Q: The target is an N-acetylmuramoyl-L-alanine amidase from the Bacillus cereus group, possibly just one domain.

Target sequence: MQRLNTPKGLGIATSKYPEGSGINLYSGPGKDAWFTGNVINTKMPYLIIDAAWYGGNEKMLCLGWEAWAKEEHFEVEWFHAYSKYPAGYGINTYDGPNGKYKGNVDGSYPYGIFARKDGYIDIGQNTWVKEEHFNVR

Starting minibinder, 75 residues: MTLDEAEAYADVLVRRALRERYSDDVPIEYTARRVGDRIVVTGVVDAGDVRERVTVEFPDARLGQYRLSETRSRR

In silico complex, binder last:
């Protein structure tokens, strides 16, 4: 049974670069973020704990506390939400965590994950589903 | 990260590692412990004659960097 407010994990990031090549880590995803002085310089994998779109098409990955980096530097394996129910069984969608009913999806294929919050998963375009109905992998 | 967060993160990684052998609803018993700046989470699946153990180490609990290892043993 997954807990309400389960901590987030969105995927796995591995540096595109050889061992020793650094990728800058920033305090956050926005324009007010600052270079922390830390870099990723290994090919060990990182769990992506959050993600944000900033500066138009640029996507930033949260790889730890105050440890944000540009997605372009990583090979990324995003997790997907798999319905616990047979294909065709409708699962309610909402416009936010604990939000207004928006419609449904039928679980016929795995969904991408854009955010996880308060027991809900954003499967794209601010379309949220209850995490309890899905297996994330 | 807290121990609860680490266990939740590890659960995703462990189930992903086991996805070709076990269903997503298989029970997994977790033990999470902090050793200095690191957290080690061990998940155990007891499949009758076989015990699967998957360990996820976060060498720096402020980061999602991890190492995963698997061990199988007969009971």
């Amino acid at each position: 049974m997954q807990r309400l407010n389960t901590p987030k994990g969105l995927g796995i990031a591995t540096s595109k670069y050889p061992e020793g090549s650094g990728i800058n880590l920033y305090s956050g995803p926005g324009k007010d973020a600052w270079f922390t002085g830390n870099v990723i310089n290994t090919k060990m994998p990182y769990l992506i704990i959050d993600a944000a779109w900033y500066g138009g098409n640029e996507k930033m990955l949260c790889l730890g506390w105050e440890a944000w980096a540009k997605e372009e530097h990583f090979e990324v394996e995003w997790f997907h939400a798999y319905s616990k129910y047979p294909a065709g069984y409708g699962i309610n969608t909402y416009d936010g965590p604990n939000g207004k009913y928006k419609g449904n999806v039928d679980g016929s294929y795995p969904y991408g994950i854009f955010a996880r919050k308060d027991g809900y998963i954003d499967i794209g375009q601010n379309t949220w589903v209850k995490e309890e109905h899905f297996n994330v992998r | 990260m807290t121990l609860d967060e680490a266990e939740a993160y590890a659960d995703v990684l462990v189930r992903r590692a086991l996805r070709e052998r076990y269903s997503d609803d298989v029970p997994i018993e977790y033990t999470a412990r902090r050793v200095g700046d690191r957290i080690v989470v061990t998940g155990v699946v007891d499949a009758g004659d076989v015990r699967e153990r998957v360990t996820v180490e976060f060498p720096d609990a402020r980061l999602g960097q991890y190492r995963l290892s698997e061990t199988r043993s007969r009971r």

How does the binder sit?

A: Its first helix lays Tyr9 against target Pro7, Lys8, Leu47 and Ile49, Val12 against Phe79, and Leu13 against Ile12. Binder Arg16 and Asp24 form salt bridges with target Glu77 and Arg137, respectively. A loop from binder Arg62 to Tyr66 makes backbone hydrogen bonds with target Pro45, Leu47, Leu63 and Trp65. All structures and binding changes here are computed, not measured.

Q: Does A8S+V12P tend to improve or spoil binding?

A: It is predicted to improve it, and becomes the incumbent, the best design so far. In the helix, Ser8 adds hydrogen bonds that alanine's side chain cannot make, to the backbone of target Thr6 and Pro7. Pro12 keeps valine's contact with target Phe79 and adds Lys8. Either substitution could be responsible.

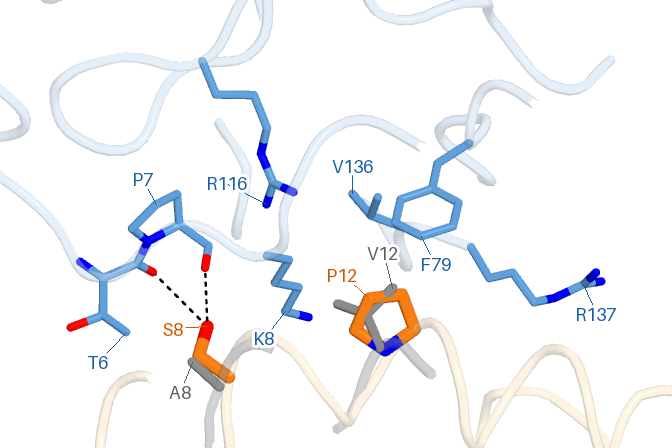
A8S+V12P near target Thr6, Pro7, Lys8 and Phe79, with old side chains gray, new ones orange and target residues blue. Here and below, any dashes link polar atoms that lie close in one sampled model; a bond that most other predictions lack is treated as absent in the text.

Q: Judge G64L: does binding drop?

A: No, predicted binding climbs, and Leu64 is carried forward. The loop glycine offered only backbone hydrogen bonds to target Leu47 and Leu63. Leucine keeps them and nestles against Leu47, Ile49, Leu63 and Trp65. Covering this hydrophobic patch probably outweighs the helix contacts lost, including binder Asp11's salt bridge to target Lys8.

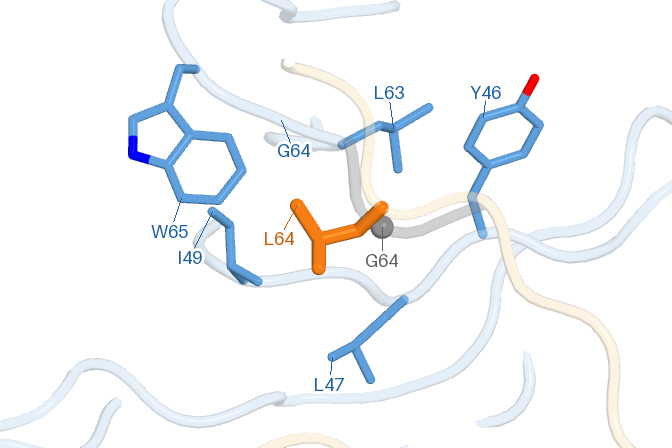
G64L with target Leu47, Ile49, Leu63 and Trp65.

Q: Should I prioritize P12K?

A: No, predicted binding falls. Lysine still meets target Phe79 and adds a hydrogen bond to Val136's backbone, but binder Leu13 loses Phe79, and Arg15 and Arg16 stop packing against target Arg137. A long, charged side chain may unsettle this stretch of helix.

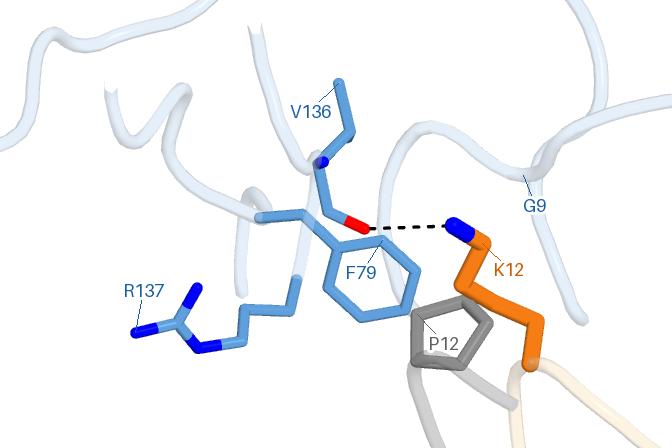
P12K with target Phe79, Val136 and Arg137.

Q: Is binding lost with Y9M?

A: No, it is roughly preserved in the model, and the incumbent stays. Methionine retains tyrosine's contacts with target Pro7 and Leu47 while giving up Lys8 and Ile49, suggesting that a ring is not essential here.

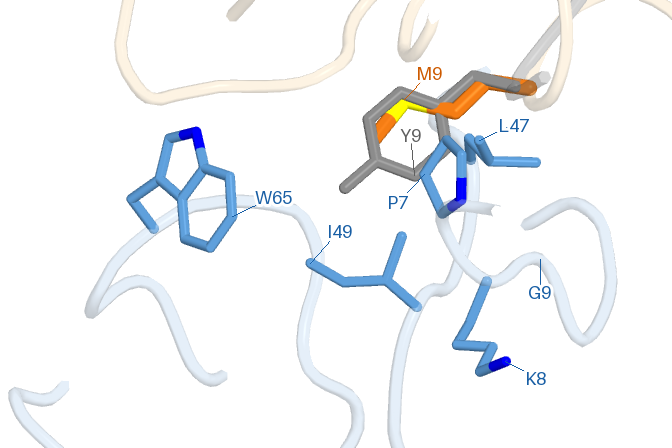
Y9M with target Pro7, Lys8, Leu47 and Ile49.

Q: Does L13E+R19V help or hurt?

A: It hurts predicted binding badly, leaving no reliable pose. In the incumbent's helix, Leu13 touches target Ile12 and Phe79, and Arg19 lies against the like-charged target Arg137. Burying glutamate among nonpolar groups is a plausible cause, though the substitutions are not separated.

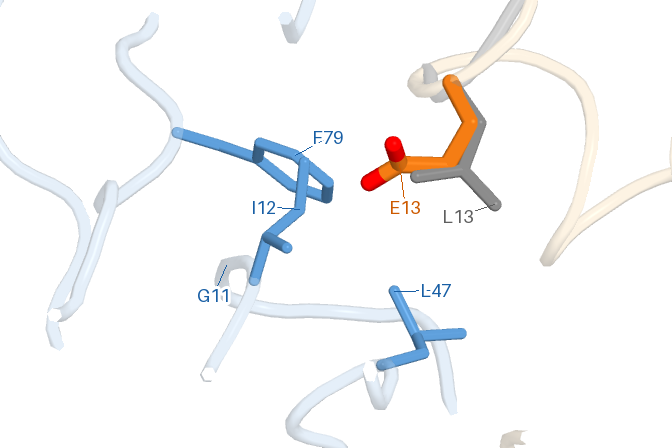
L13E laid onto the earlier design's pose, near target Ile12, Leu47 and Phe79.

Q: Does binding drop with D4T+L13A+L63V+L64V?

A: Yes, the predicted drop is steep, and the model cannot place the binder with confidence. Asp4 had no steady contact, but three interface leucines shrink at once, including binder Leu63, which rested on target Leu25 and Tyr46. Lost hydrophobic coverage is a likely explanation.

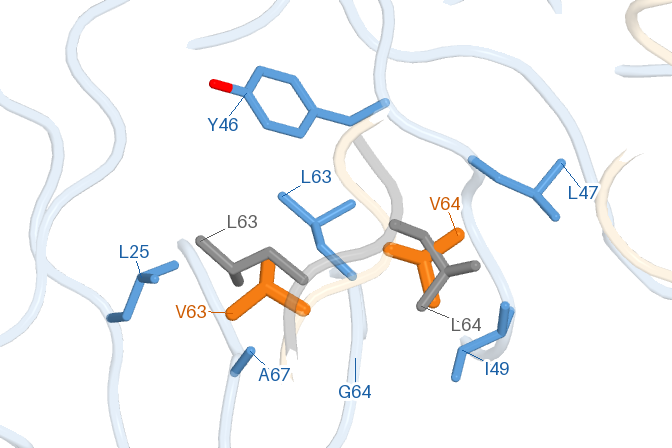
L63V and L64V with target Leu25, Tyr46, Leu47 and Ile49.

Q: Is L13W+L64M worth prioritizing?

A: No, predicted binding falls sharply, with no dependable pose. Both replacements are hydrophobic, so shape may matter: tryptophan could crowd target Ile12 and Phe79, or flexible methionine could fit the Leu47 and Ile49 patch less well than leucine.

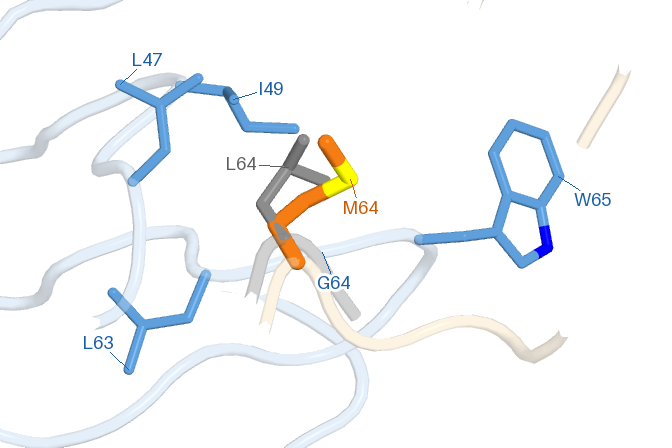
L64M with target Leu47, Ile49, Leu63 and Trp65.

Q: Is binding lost with R16I+L63W?

A: Yes, modelled binding declines greatly, and the pose shifts. Arg16 paired with target Glu77 and contacted Phe79 and Arg137; isoleucine reaches only Ile12. Binder Trp63 has no steady contact where leucine met target Leu25 and Tyr46. Both sites suffer, so neither takes sole blame.

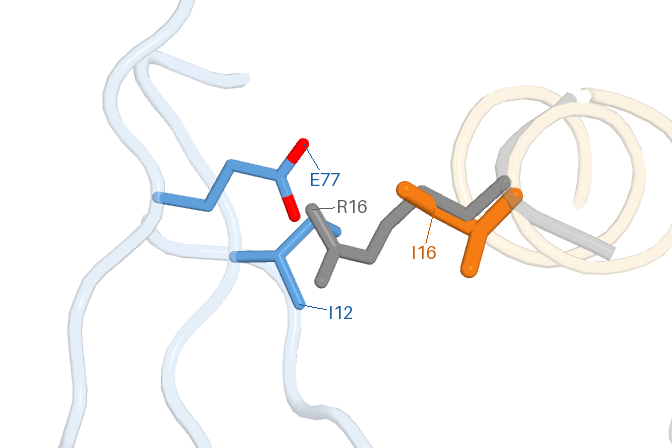
R16I near target Ile12 and Glu77, with the old binder laid onto the new pose.

Q: Does E5M+R16W improve or spoil binding?

A: It is expected to spoil it. Helix position 5, previously without a steady partner, now touches target Trp65. Trp16 lies against target Ile12, Glu77 and Phe79, but loses arginine's salt bridge and its hydrogen bond to Arg137's backbone. Extra nonpolar surface apparently cannot replace those interactions.

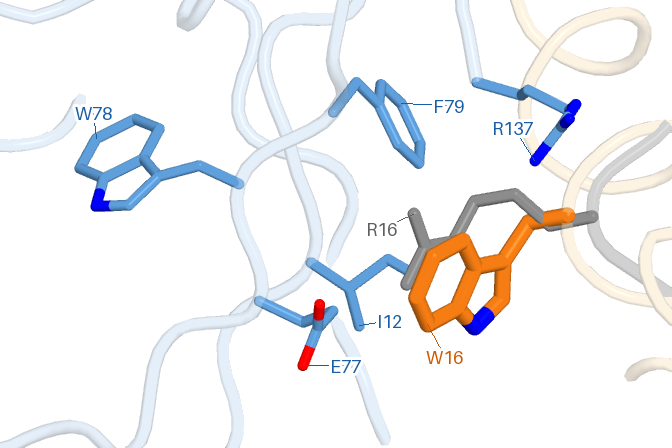
R16W with target Ile12, Glu77, Phe79 and Arg137.

Q: Judge Y9F+R19F: does binding drop?

A: No, computed binding climbs, making this the incumbent. Phe9 keeps tyrosine's partners and adds target Trp65. Phe19 still lies against target Arg137, without the neighboring positive charge. Better hydrophobic packing, less repulsion or both could explain the gain.

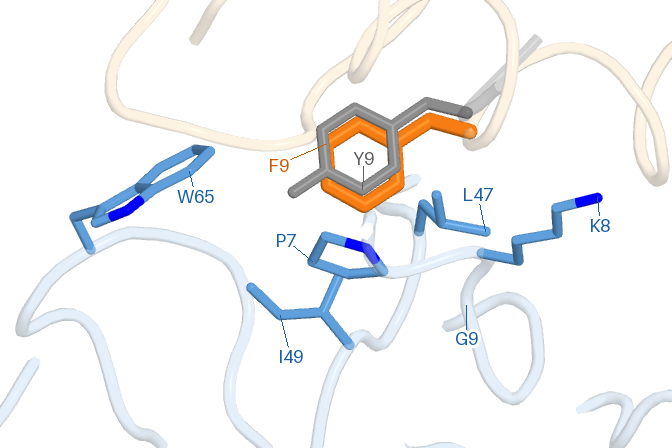
Y9F with target Pro7, Leu47, Ile49 and Trp65.

Q: Should I prioritize R62V+L64P?

A: No, predicted binding plunges, and no convincing pose emerges. Binder Arg62 bonded through its backbone to target Trp65, as Leu64 did to target Leu47 and Leu63. Proline lacks a backbone NH and may break that pairing, although valine could also contribute.

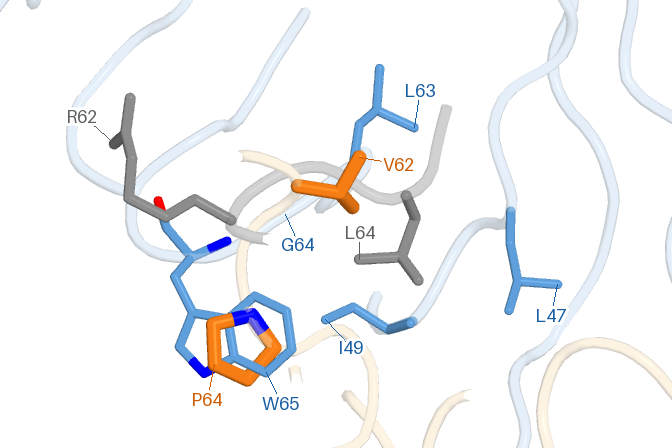
R62V+L64P laid onto the earlier design's pose, near target Leu47, Leu63 and Trp65.

Q: Is binding lost with D4S+L63Y?

A: Yes, predicted binding declines severely, and the placement is uncertain. Binder Asp4 had no steady partner, whereas Leu63 sat against target Tyr46. That makes the bulkier tyrosine in the loop the likelier cause.

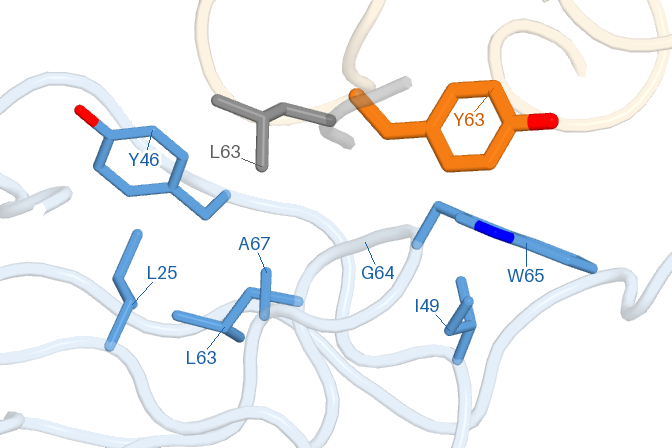
L63Y with target Leu25, Tyr46 and Ala67.

Q: Does E5Y+L63F help or hurt?

A: It hurts greatly in the prediction, again without a trustworthy pose. Binder Glu5 touched target Thr6, so its replacement may matter. Still, every variant with an aromatic at binder position 63 has fared poorly, suggesting a tight fit beside target Tyr46.

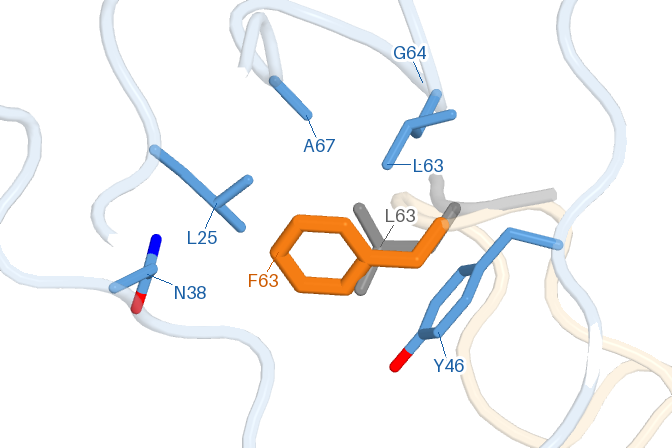
L63F with target Leu25, Asn38 and Tyr46.

Q: Does binding drop with P12A+R62Y?

A: Yes, by a large predicted margin. Ala12 still touches target Phe79, and Tyr62 keeps the backbone bond to Trp65 while adding Leu25 and Asn38. A few contacts vanish elsewhere, including binder Gln65's hydrogen bond to target Thr42, but they hardly explain so large a loss.

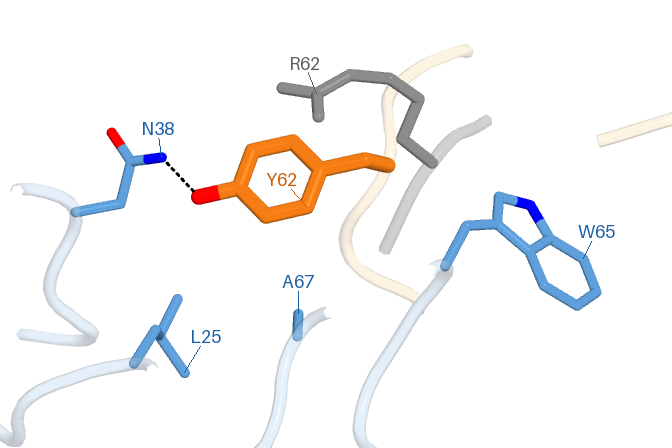
R62Y with target Leu25, Asn38 and Trp65.

Q: Would you prioritize M1F+R16T+F19Y+L64F?

A: No, expected binding falls a long way. Phe1 only grazes target Trp65, which methionine rested against, while Tyr19 retains Arg137. Phe64 keeps its backbone bonds, but binder Phe9 loses target Ile49 and Trp65, perhaps through crowding. Short Thr16 forfeits the salt bridge to target Glu77, another plausible cost.

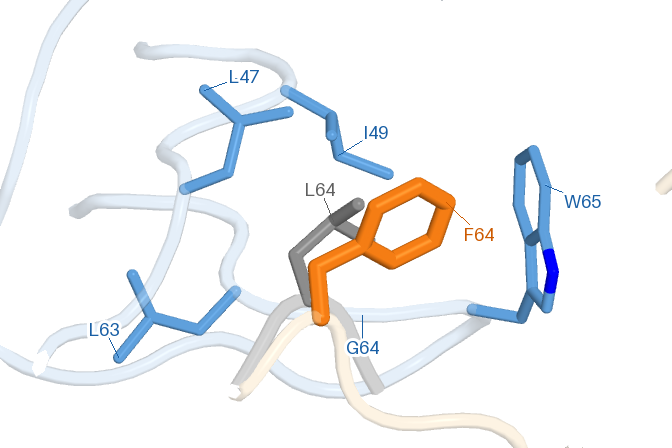
L64F with target Leu47, Ile49, Gly64 and Trp65.

Q: Is binding lost with E7L+F19V+D46E+Q65G?

A: No, the model predicts a gain, and all four are carried forward. Binder positions 7, in the helix, and 46, in a strand, have no steady contact before or after. Val19 still meets target Arg137. Gly65 gives up glutamine's hydrogen bonds to target Thr42 and Tyr46, while binder Pro59 gains target Met44. The loop may settle better, but the contacts leave the cause unclear.

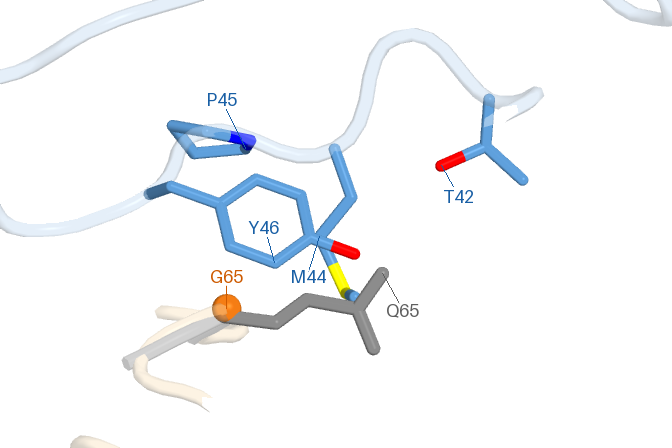
Q65G with target Thr42, Met44, Pro45 and Tyr46.

Q: Does S8R+R15N improve or spoil binding?

A: It seems to do neither in the model, so the incumbent stands. Arg8 trades serine's hydrogen bond to target Pro7 for bonds to Thr6 and Lys8. Asn15 keeps arginine's contact with target Arg137 and bonds to Arg3. This edge of the helix appears to accept different polar arrangements.

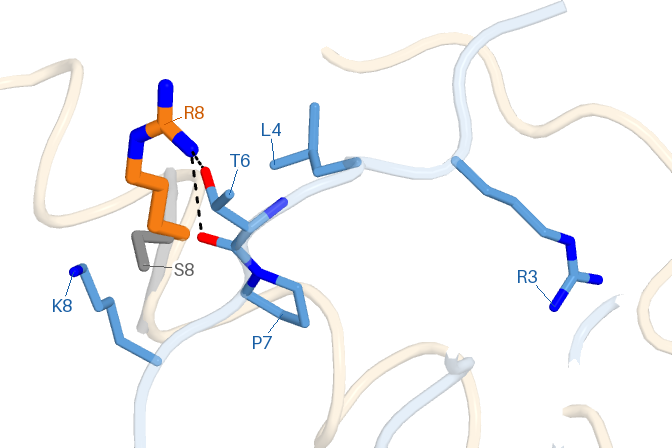
S8R with target Thr6, Pro7 and Lys8.

Q: Judge D24E+Y66W: does binding drop?

A: Yes, predicted binding drops sharply. Both loop residues keep their partners: Glu24 still meets target Asn135 and Arg137, and Trp66 adds Ile12 to Pro45 and Tyr46. However, binder Leu13 loses target Ile12, and Pro12 loses Phe79. The larger side chains may displace the helix.

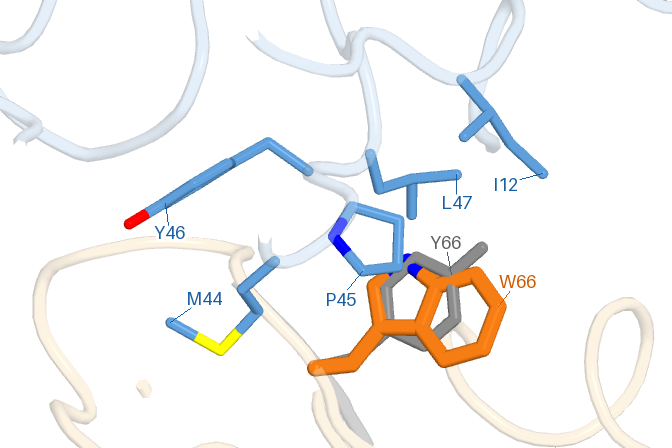
Y66W with target Ile12, Pro45 and Tyr46.

Q: Should I prioritize R15M+Y30Q?

A: There is no particular reason to; predicted binding is about unchanged, and neither is kept. Met15 leans on target Arg137 as arginine did, so positive charge there seems dispensable. Gln30, in a strand, just brushes target Arg3, where tyrosine had no steady contact.

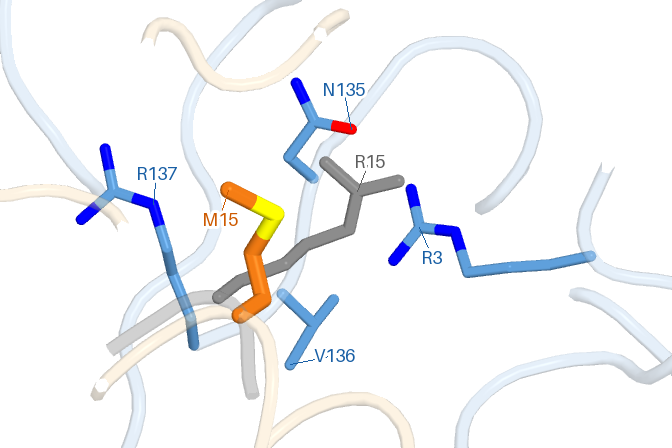
R15M with target Arg3, Asn135 and Arg137.

Q: Which design is best overall?

A: The incumbent, which differs from the start by E7L+A8S+Y9F+V12P+R19V+D46E+G64L+Q65G. It is predicted to bind far better, with a confidently modelled interface.

Final sequence: MTLDEALSFADPLVRRALVERYSDDVPIEYTARRVGDRIVVTGVVEAGDVRERVTVEFPDARLLGYRLSETRSRR

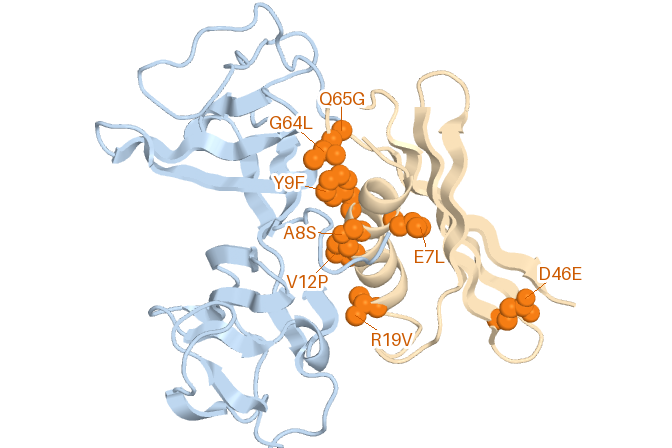
The final complex, with the target pale blue, the binder pale orange and side chains that differ from the start as orange spheres.

Q: What does this target want from a binder?

A: The predictions favor a loop that pairs its backbone with the target at binder positions 62, 64 and 66, with Leu64 covering the hydrophobic patch around target Leu47 and Ile49. That leucine is the one gain traced to a single substitution. They also favor keeping binder Leu63, along with Tyr66 against target Pro45 and Tyr46.

In the helix, they favor a hydrophobic residue such as phenylalanine at 9, proline at 12 beside target Phe79, leucine at 13 against Ile12, and arginine at 16 to pair with Glu77. Near target Arg137, the best design has an uncharged residue at 19 and a salt bridge from Asp24. Binder positions 8 and 15 look tolerant.

The predictions argue against lysine at 12, replacing Leu13 or Arg16, aromatics at 63, proline at 64, and enlarging 24 and 66 together. Most of these warnings come from combined substitutions, so individual blame remains an inference.